A tyrosine on a helix of the Actinomycetota ribonuclease VapC sits between two loops, one carrying a histidine and a proline, the other a threonine and an aspartate. This is the target site for a nanobody.

Target sequence: MTRYLLDTNILLYARGGEHPYRDPCRATLLASRDGRLSLEASVEVVQEYAHVLLRRGDDRATILDEVDEVRAMLRLLEFDTDVLTVTTELLWSYADLGVRDAVHAATAIEADIDRVLSTDRVFDLVHEVNRVDPTDPELMPRS

Starting nanobody: QVQLVESGGGLVQPGRSLRLSCAASGYDISDDIIAWYRQAPGKQRELVASIFTGHDIYYADSVKGRFTISRDNGKNTVYLQMNSLKPEDTAVYYCNVIWVDYWGQGTQVTVSS

In silico complex, binder last:
């Protein structure tokens, strides 16, 4: 089964208001929960998501329930010093790459995952990975 | 209290440009997904563009290459630069903060000879 590294923005679109990306992003998360997609993510995705929920003003119980739900949908990958080394190399190589996106790309590289599921086109600039858009029809082909 | 105020609309001839602004108060939009929608009379509201980060930008097919969304976090403001305007761009334009699903009052854009 093809493995995809999840960028945080997939969660934000899936859990946000109306947007053309909302339903495609929701479908990928449900597919991962059902074992129809293999979505993996840095543990930093969960931290980023929790931060966004706190800033929105959600209460702690709601935030923790959302975190548990996200953890059930994803296989989480560690952020360690090997990932950090690749992160800093990517930051040197790609001026437009932000630190959080570099962590996600580095996590994919270190886990031997060549596909990054993201709406952020900055990943198109990173030669080491291939960005997959959540609206890509090949992402969830009919069996 | 969250307020979104759209401005910059008006009446212009086809081929001309307008710049819309969406200024937020009572809520920091710096790390949020901000969208511009439009609604023409008798039609459903449609997304025009959205921005999360500098490279996480969405455009409807009908406006790609003509419209540019941008943000100034220092002013808590999002912009829509609309170039090469066409009569079919005539609509009320609204901004929306997707996470909190909050909407402005809208600004009228009319493109007519």
């Amino acid at each position: 089964m093809t493995r995809y590294l999840l960028d945080t923005n997939i969660l934000l679109y899936a859990r946000g208001g109306e947007h053309p990306y909302r339903d495609p992003c929701r479908a990928t998360l449900l597919a991962s929960r059902d074992g129809r997609l293999s979505l993996e993510a840095s543990v930093e995705v969960v931290q980023e998501y929790a931060h966004v929920l706190l800033r929105r003003g959600d209460d702690r119980a709601t935030i923790l329930d959302e975190v548990d739900e996200v953890r059930a949908m994803l296989r989480l990958l560690e952020f360690d010093t090997d990932v950090l080394t690749v992160t800093t190399e990517l930051l040197w190589s790609y001026a437009d790459l932000g630190v959080r996106d570099a962590v996600h790309a580095a996590t994919a590289i270190e886990a031997d995952i060549d596909r990054v599921l993201s709406t952020d086109r900055v990943f198109d600039l990173v030669h080491e990975v291939n960005r997959v858009d959540p609206t890509d029809p090949e992402l969830m082909p009919r069996s | 209290q969250v307020q979104l105020v759209e401005s910059g609309g008006g009446l212009v001839q086809p081929g001309r440009s307008l710049r819309l602004s969406c200024a937020a108060s009572g809520y920091d939009i710096s790390d949020d997904i901000i969208a511009w929608y439009r609604q023409a009379p008798g039609k459903q509201r449609e997304l025009v563009a959205s921005i999360f980060t500098g490279h996480d930008i969405y455009y409807a097919d009908s406006v790609k290459g003509r419209f540019t969304i941008s943000r100034d976090n220092g002013k808590n403001t999002v912009y829509l630069q609309m170039n090469s305007l066409k009569p079919e761009d005539t609509a009320v334009y609204y901004c929306n903060v997707i996470w909190v699903d909050y909407w402005g009052q809208g600004t009228q854009v009319t493109v007519s000879s």

All structures and binding changes here are computed predictions, not observations. Numbering is sequential along each chain, not by antibody convention. Each round's swaps are made on the running best, initially the starting nanobody.

Binder Thr53 hydrogen-bonds to target Asp120, and binder Asp56, also in CDR2, to target Asn9, Tyr13 and Thr119. What does T53Y/D56A mean for binding? Predicted binding is greatly reduced. No reliable pose emerges, perhaps because those bonds are lost.

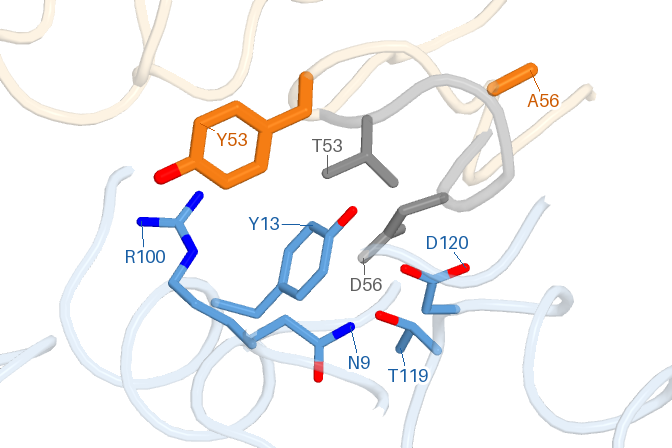
T53Y/D56A overlaid on the earlier pose near target Tyr13 and Asp120, with old side chains gray, new ones orange and target residues blue. In every panel, a dashed line is a polar contact in that particular model; the discussion ignores those that don't recur across predictions.

Binder Tyr27 grazes target Arg55, binder Phe52 rests on target Asn9 and Leu12, and binder Ile98 lies along target Gly16, Gly17 and His19. How does Y27R/F52D/I98E affect the bound state? The modelled complex is strongly destabilised. Its geometry is uncertain; burying new charges may be costly.

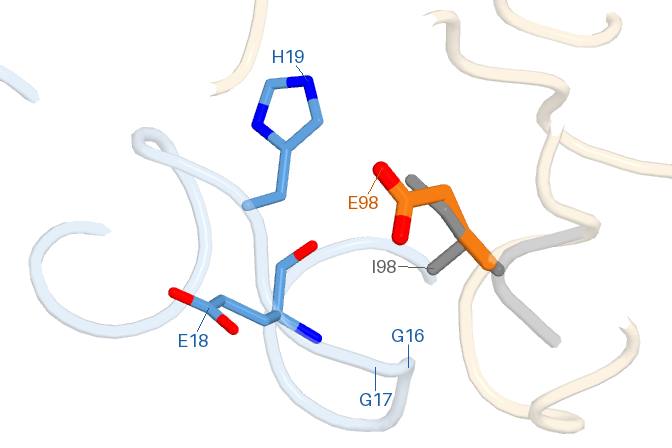
I98E overlaid on the earlier pose beside target Gly16 to His19.

In CDR2, Ser50 hydrogen-bonds to target His19, and Tyr58 covers target His19, Pro20 and Tyr21. Is S50N/Y58W bad news for binding? Yes, predicted binding weakens. Binder Asn50 adds a bond to target Tyr13, but Trp58 leaves target His19, and binder Ile57 loses its backbone bond to target Arg121. The larger residues may displace CDR2.

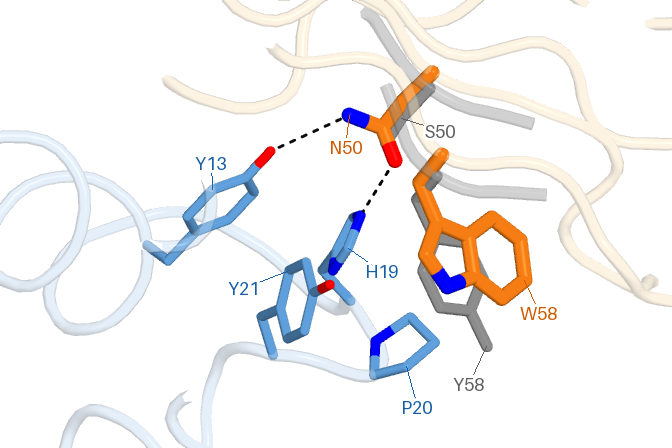
S50N/Y58W with target Tyr13, His19, Pro20 and Tyr21.

Trp99 in CDR3 leans on a patch including target Leu12, Val52 and Arg56. What follows from Y27V/D56A/W99Y, which also replaces the binder's peripheral Tyr27 and hydrogen-bonding Asp56? Much weaker binding is predicted. No dependable pose is found, and losing the aspartate is a plausible but unisolated cause.

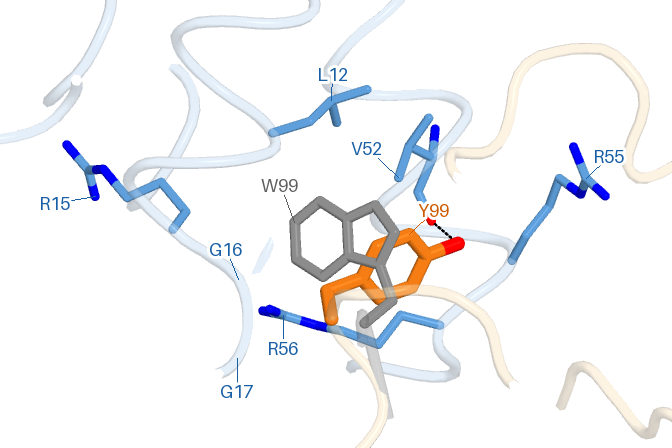
W99Y among target Leu12, Val52 and Arg56.

Asp31 in CDR1 brushes target Arg55, while binder Tyr58 and Ile98 flank target His19. What does D31N/Y58W/I98P do to the bound state? It is destabilised in the model. Binder Trp58 keeps the tyrosine's contacts, but Pro98 loses the backbone bond to target Gly17, possibly because proline lacks an amide hydrogen.

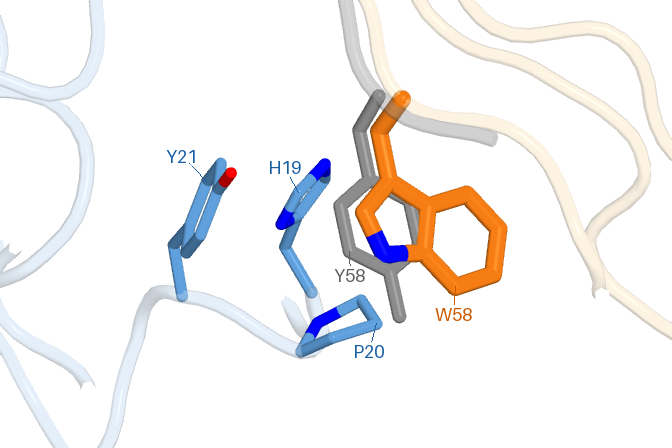
Y58W against target His19, Pro20 and Tyr21.

Binder Ile33 touches target Leu12 and Tyr13, binder Ile57 bonds to target Arg121, and binder Tyr58 covers target Pro20. Does I33M/I57L/Y58S hurt? Yes, computed binding declines. The binder's Met33 preserves its packing, but Leu57 and Ser58 make little contact, which probably explains the decline.

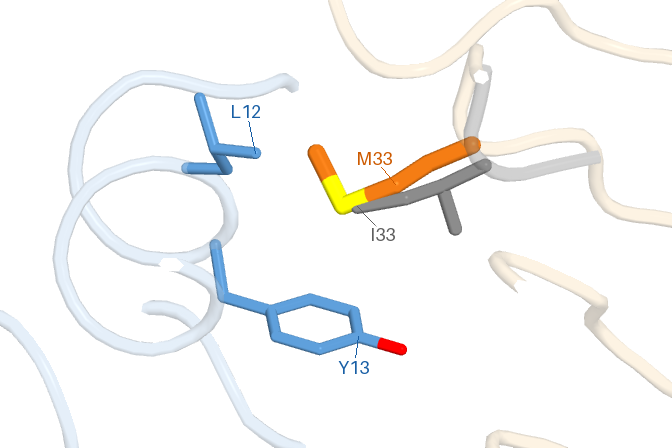
I33M beside target Leu12 and Tyr13.

What is the consequence of D56M alone, replacing the binder's link to target Asn9, Tyr13 and Thr119? Predicted binding drops sharply. The nanobody cannot be placed reliably, presumably because methionine cannot reproduce the aspartate's hydrogen bonds.

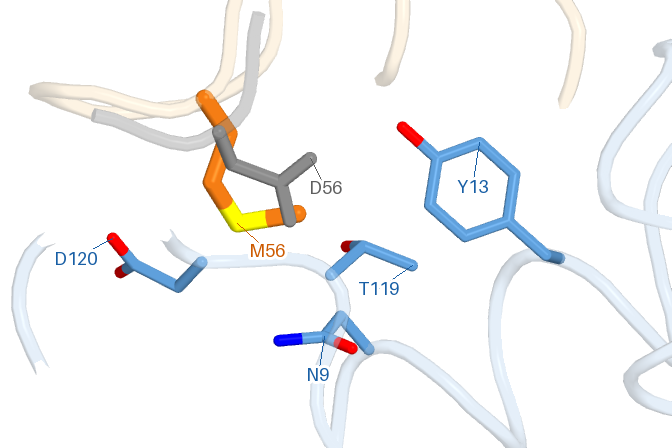
D56M with target Asn9, Tyr13, Thr119 and Asp120.

Binder Trp99 spreads across target Leu12, Arg15, Tyr49, Val52, Leu53 and Arg56. How would you characterise the impact of W99N? The predicted complex is stabilised, and this becomes the running best. Binder Asn99 hydrogen-bonds to the backbone of target Leu12 and, through its own backbone, to target Arg56. These polar links may suit the patch better than bulk.

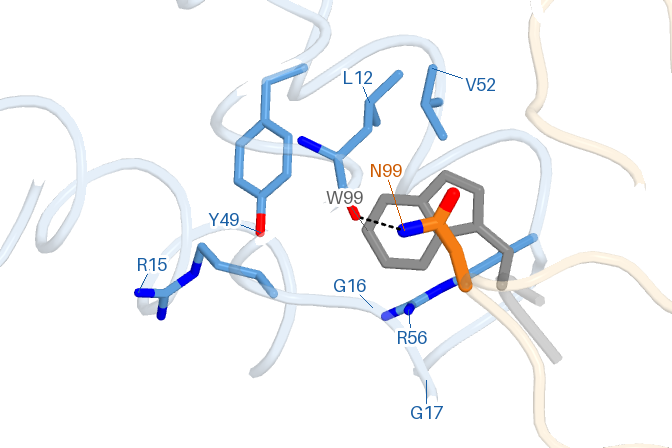
W99N among target Leu12, Arg15, Val52 and Arg56.

Is D56S/N99E bad news, given that it replaces the binder's partners for target Tyr13 and Leu12? Yes, very bad, by prediction. Binder Ser56 bonds to target Thr119 but not Asn9 or Tyr13, and binder Glu99 packs without hydrogen bonds. Either loss could contribute.

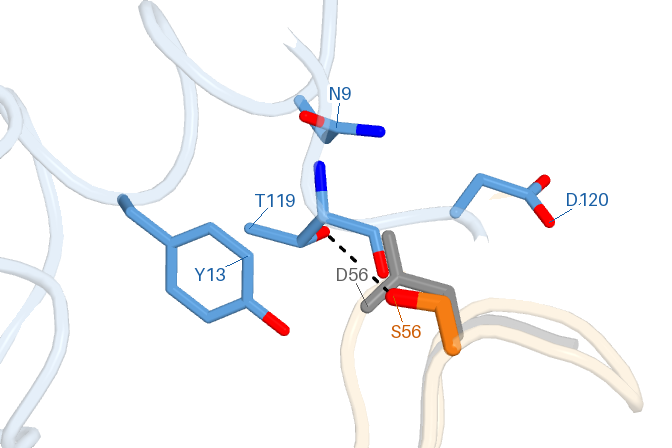
D56S with target Asn9, Tyr13 and Thr119.

Binder Asp31 now bonds to target His51 and pairs with target Arg55, while binder Asp56 and Tyr58 retain their partners. What does D31G/D56Y/Y58F mean for binding? A large reduction is predicted. No trustworthy pose results; tyrosine may fit poorly in the aspartate's polar niche.

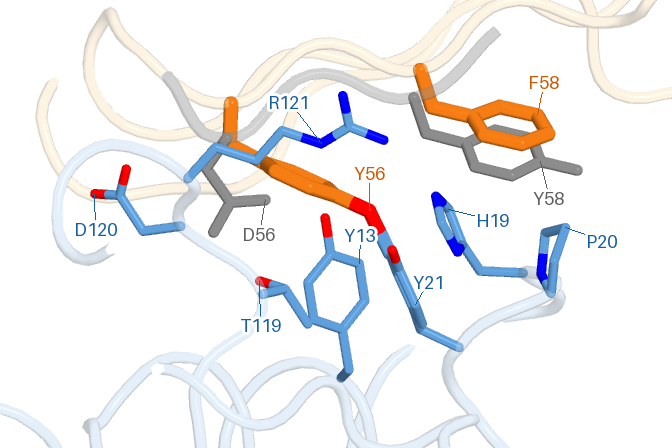
D56Y/Y58F near target Tyr13, Pro20 and Thr119.

With binder Asp31 on target His51 and Arg55, binder Tyr58 around target Pro20, and binder Ile98 on target Tyr13 and Gly17, how does D31E/Y58L/I98N affect the bound state? It is stabilised in the model, and all three swaps carry forward. Binder Asn98 adds hydrogen bonds to the backbone of target Gly17 and Glu18. These may outweigh the salt bridge missing at binder Glu31 and the reduced packing of binder Leu58, though no swap is tested alone.

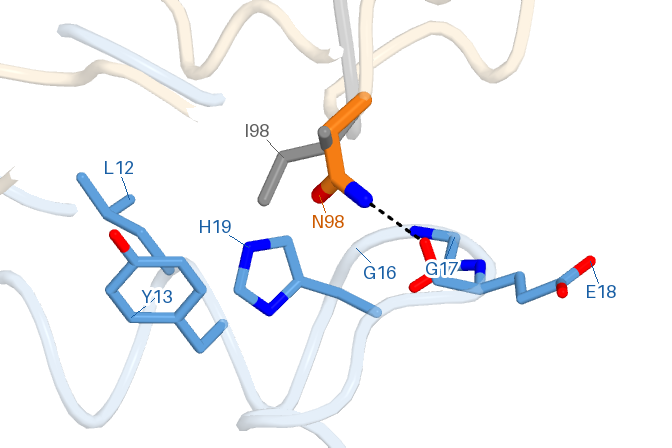
I98N beside target Gly16, Gly17 and Glu18.

Val100 in CDR3 rests against target Arg56. Is V100I bad news? Neither good nor bad: predicted binding is about the same, so the running best keeps valine. Isoleucine makes the same contact, suggesting its extra carbon adds little.

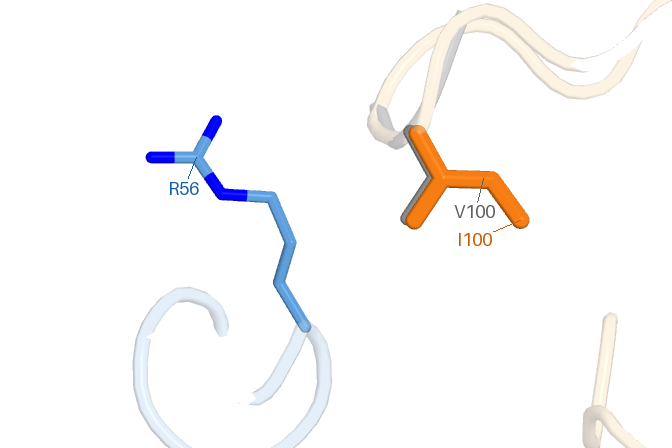
V100I against target Arg56.

Binder Glu31 and Ser50 hydrogen-bond to target His51 and His19, respectively. What follows from E31Q/S50K? Computed binding is greatly reduced. The pose is unresolved, but lysine may be too long for the serine's place.

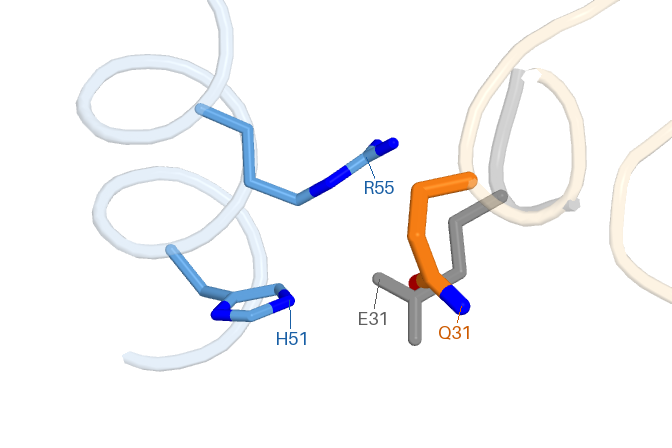
E31Q overlaid on the earlier pose near target His51 and Arg55.

Binder Asp56 still bridges target Asn9, Tyr13 and Thr119. What does D56Y alone do to the complex? It is predicted to be severely destabilised. No convincing pose appears, consistent with a need for a short carboxylate here.

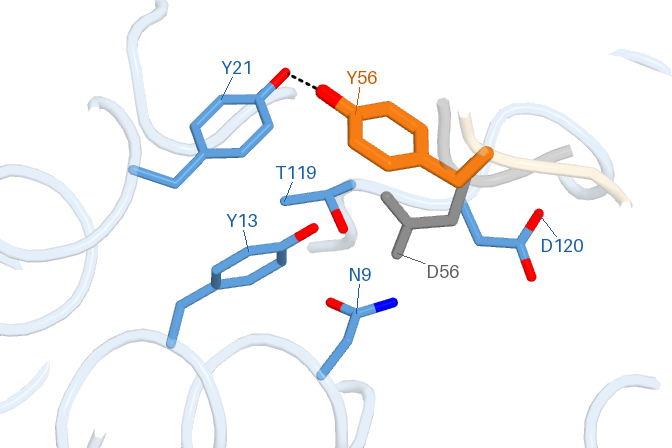
D56Y with target Asn9, Tyr13 and Thr119.

In CDR2, Phe52 touches target Asn9 and Leu12, while Gly54 has no lasting contact. Does F52L/G54P harm binding? No, the prediction improves, giving a new running best. Binder Leu52 also reaches target Tyr13, and binder Asp32 regains a salt bridge to target Arg55, although binder Arg45 loses one to target Glu18. Leucine may fit better, or proline, itself without steady contact, may stiffen the loop.

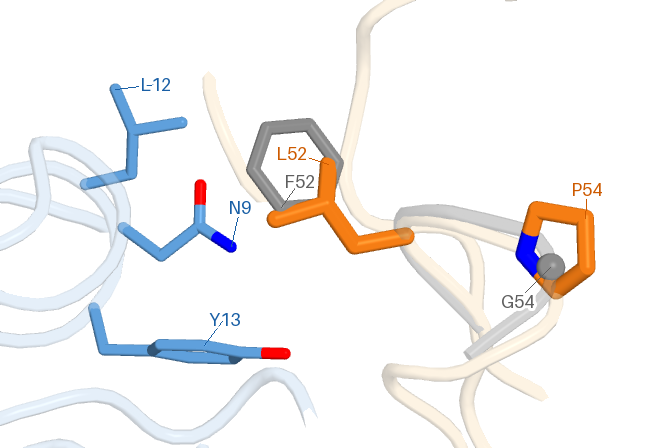
F52L/G54P near target Asn9, Leu12 and Tyr13.

Binder Thr53 bonds to target Asp120, beside binder Asp56 and its polar network. What is the consequence of T53Q/D56E? Predicted binding falls steeply. Binder Glu56 keeps the aspartate's bonding partners, but binder Gln53 loses its bond, and binder Leu52 leaves target Asn9 and Leu12. The longer side chains may push CDR2 outward.

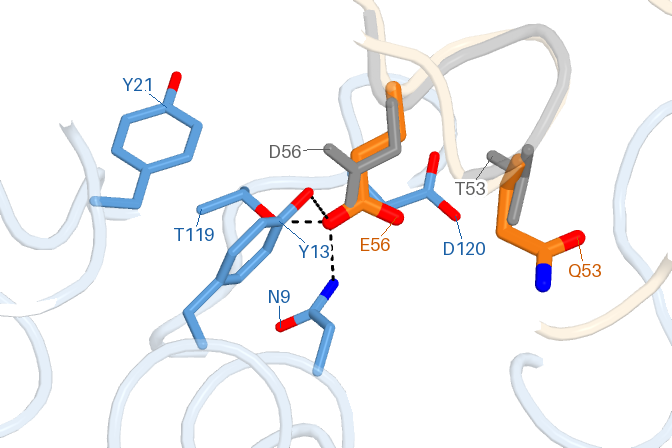
T53Q/D56E with target Asn9, Tyr13, Thr119 and Asp120.

The best design overall carries D31E/F52L/G54P/Y58L/I98N/W99N and is predicted to bind far better than the start.

Final sequence: QVQLVESGGGLVQPGRSLRLSCAASGYDISEDIIAWYRQAPGKQRELVASILTPHDILYADSVKGRFTISRDNGKNTVYLQMNSLKPEDTAVYYCNVNNVDYWGQGTQVTVSS

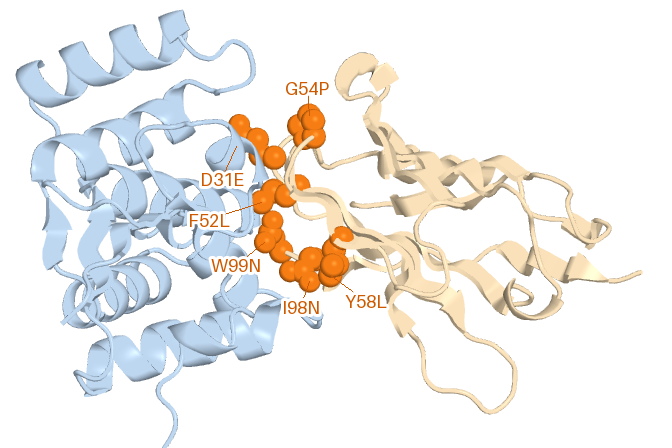
The final complex, with the target pale blue, the binder pale orange and side chains changed from the start as orange spheres.

The predictions favor a binder anchored by Asp56, bonded to target Asn9, Tyr13 and Thr119 despite the like charge of target Asp120 nearby. Every variant replacing it fares far worse. Around it, they favor small hydroxyl residues at binder positions 50 and 53, hydrophobic ones at 33 and 52 against target Leu12 and Tyr13, and leucine at 58 over target Pro20 and Tyr21. Acidic CDR1 residues meet target His51 and Arg55.

In CDR3, the favored combination has Asn98 bonding to the target's loop backbone and valine or isoleucine at 100. Asparagine is preferred to tryptophan at 99, although its contacts do not persist in the final model. The changes to avoid are replacing binder Asp56 and, on the weaker evidence of combined swaps, lengthening 50 or 53, charging 52 or 98, or putting proline at 98.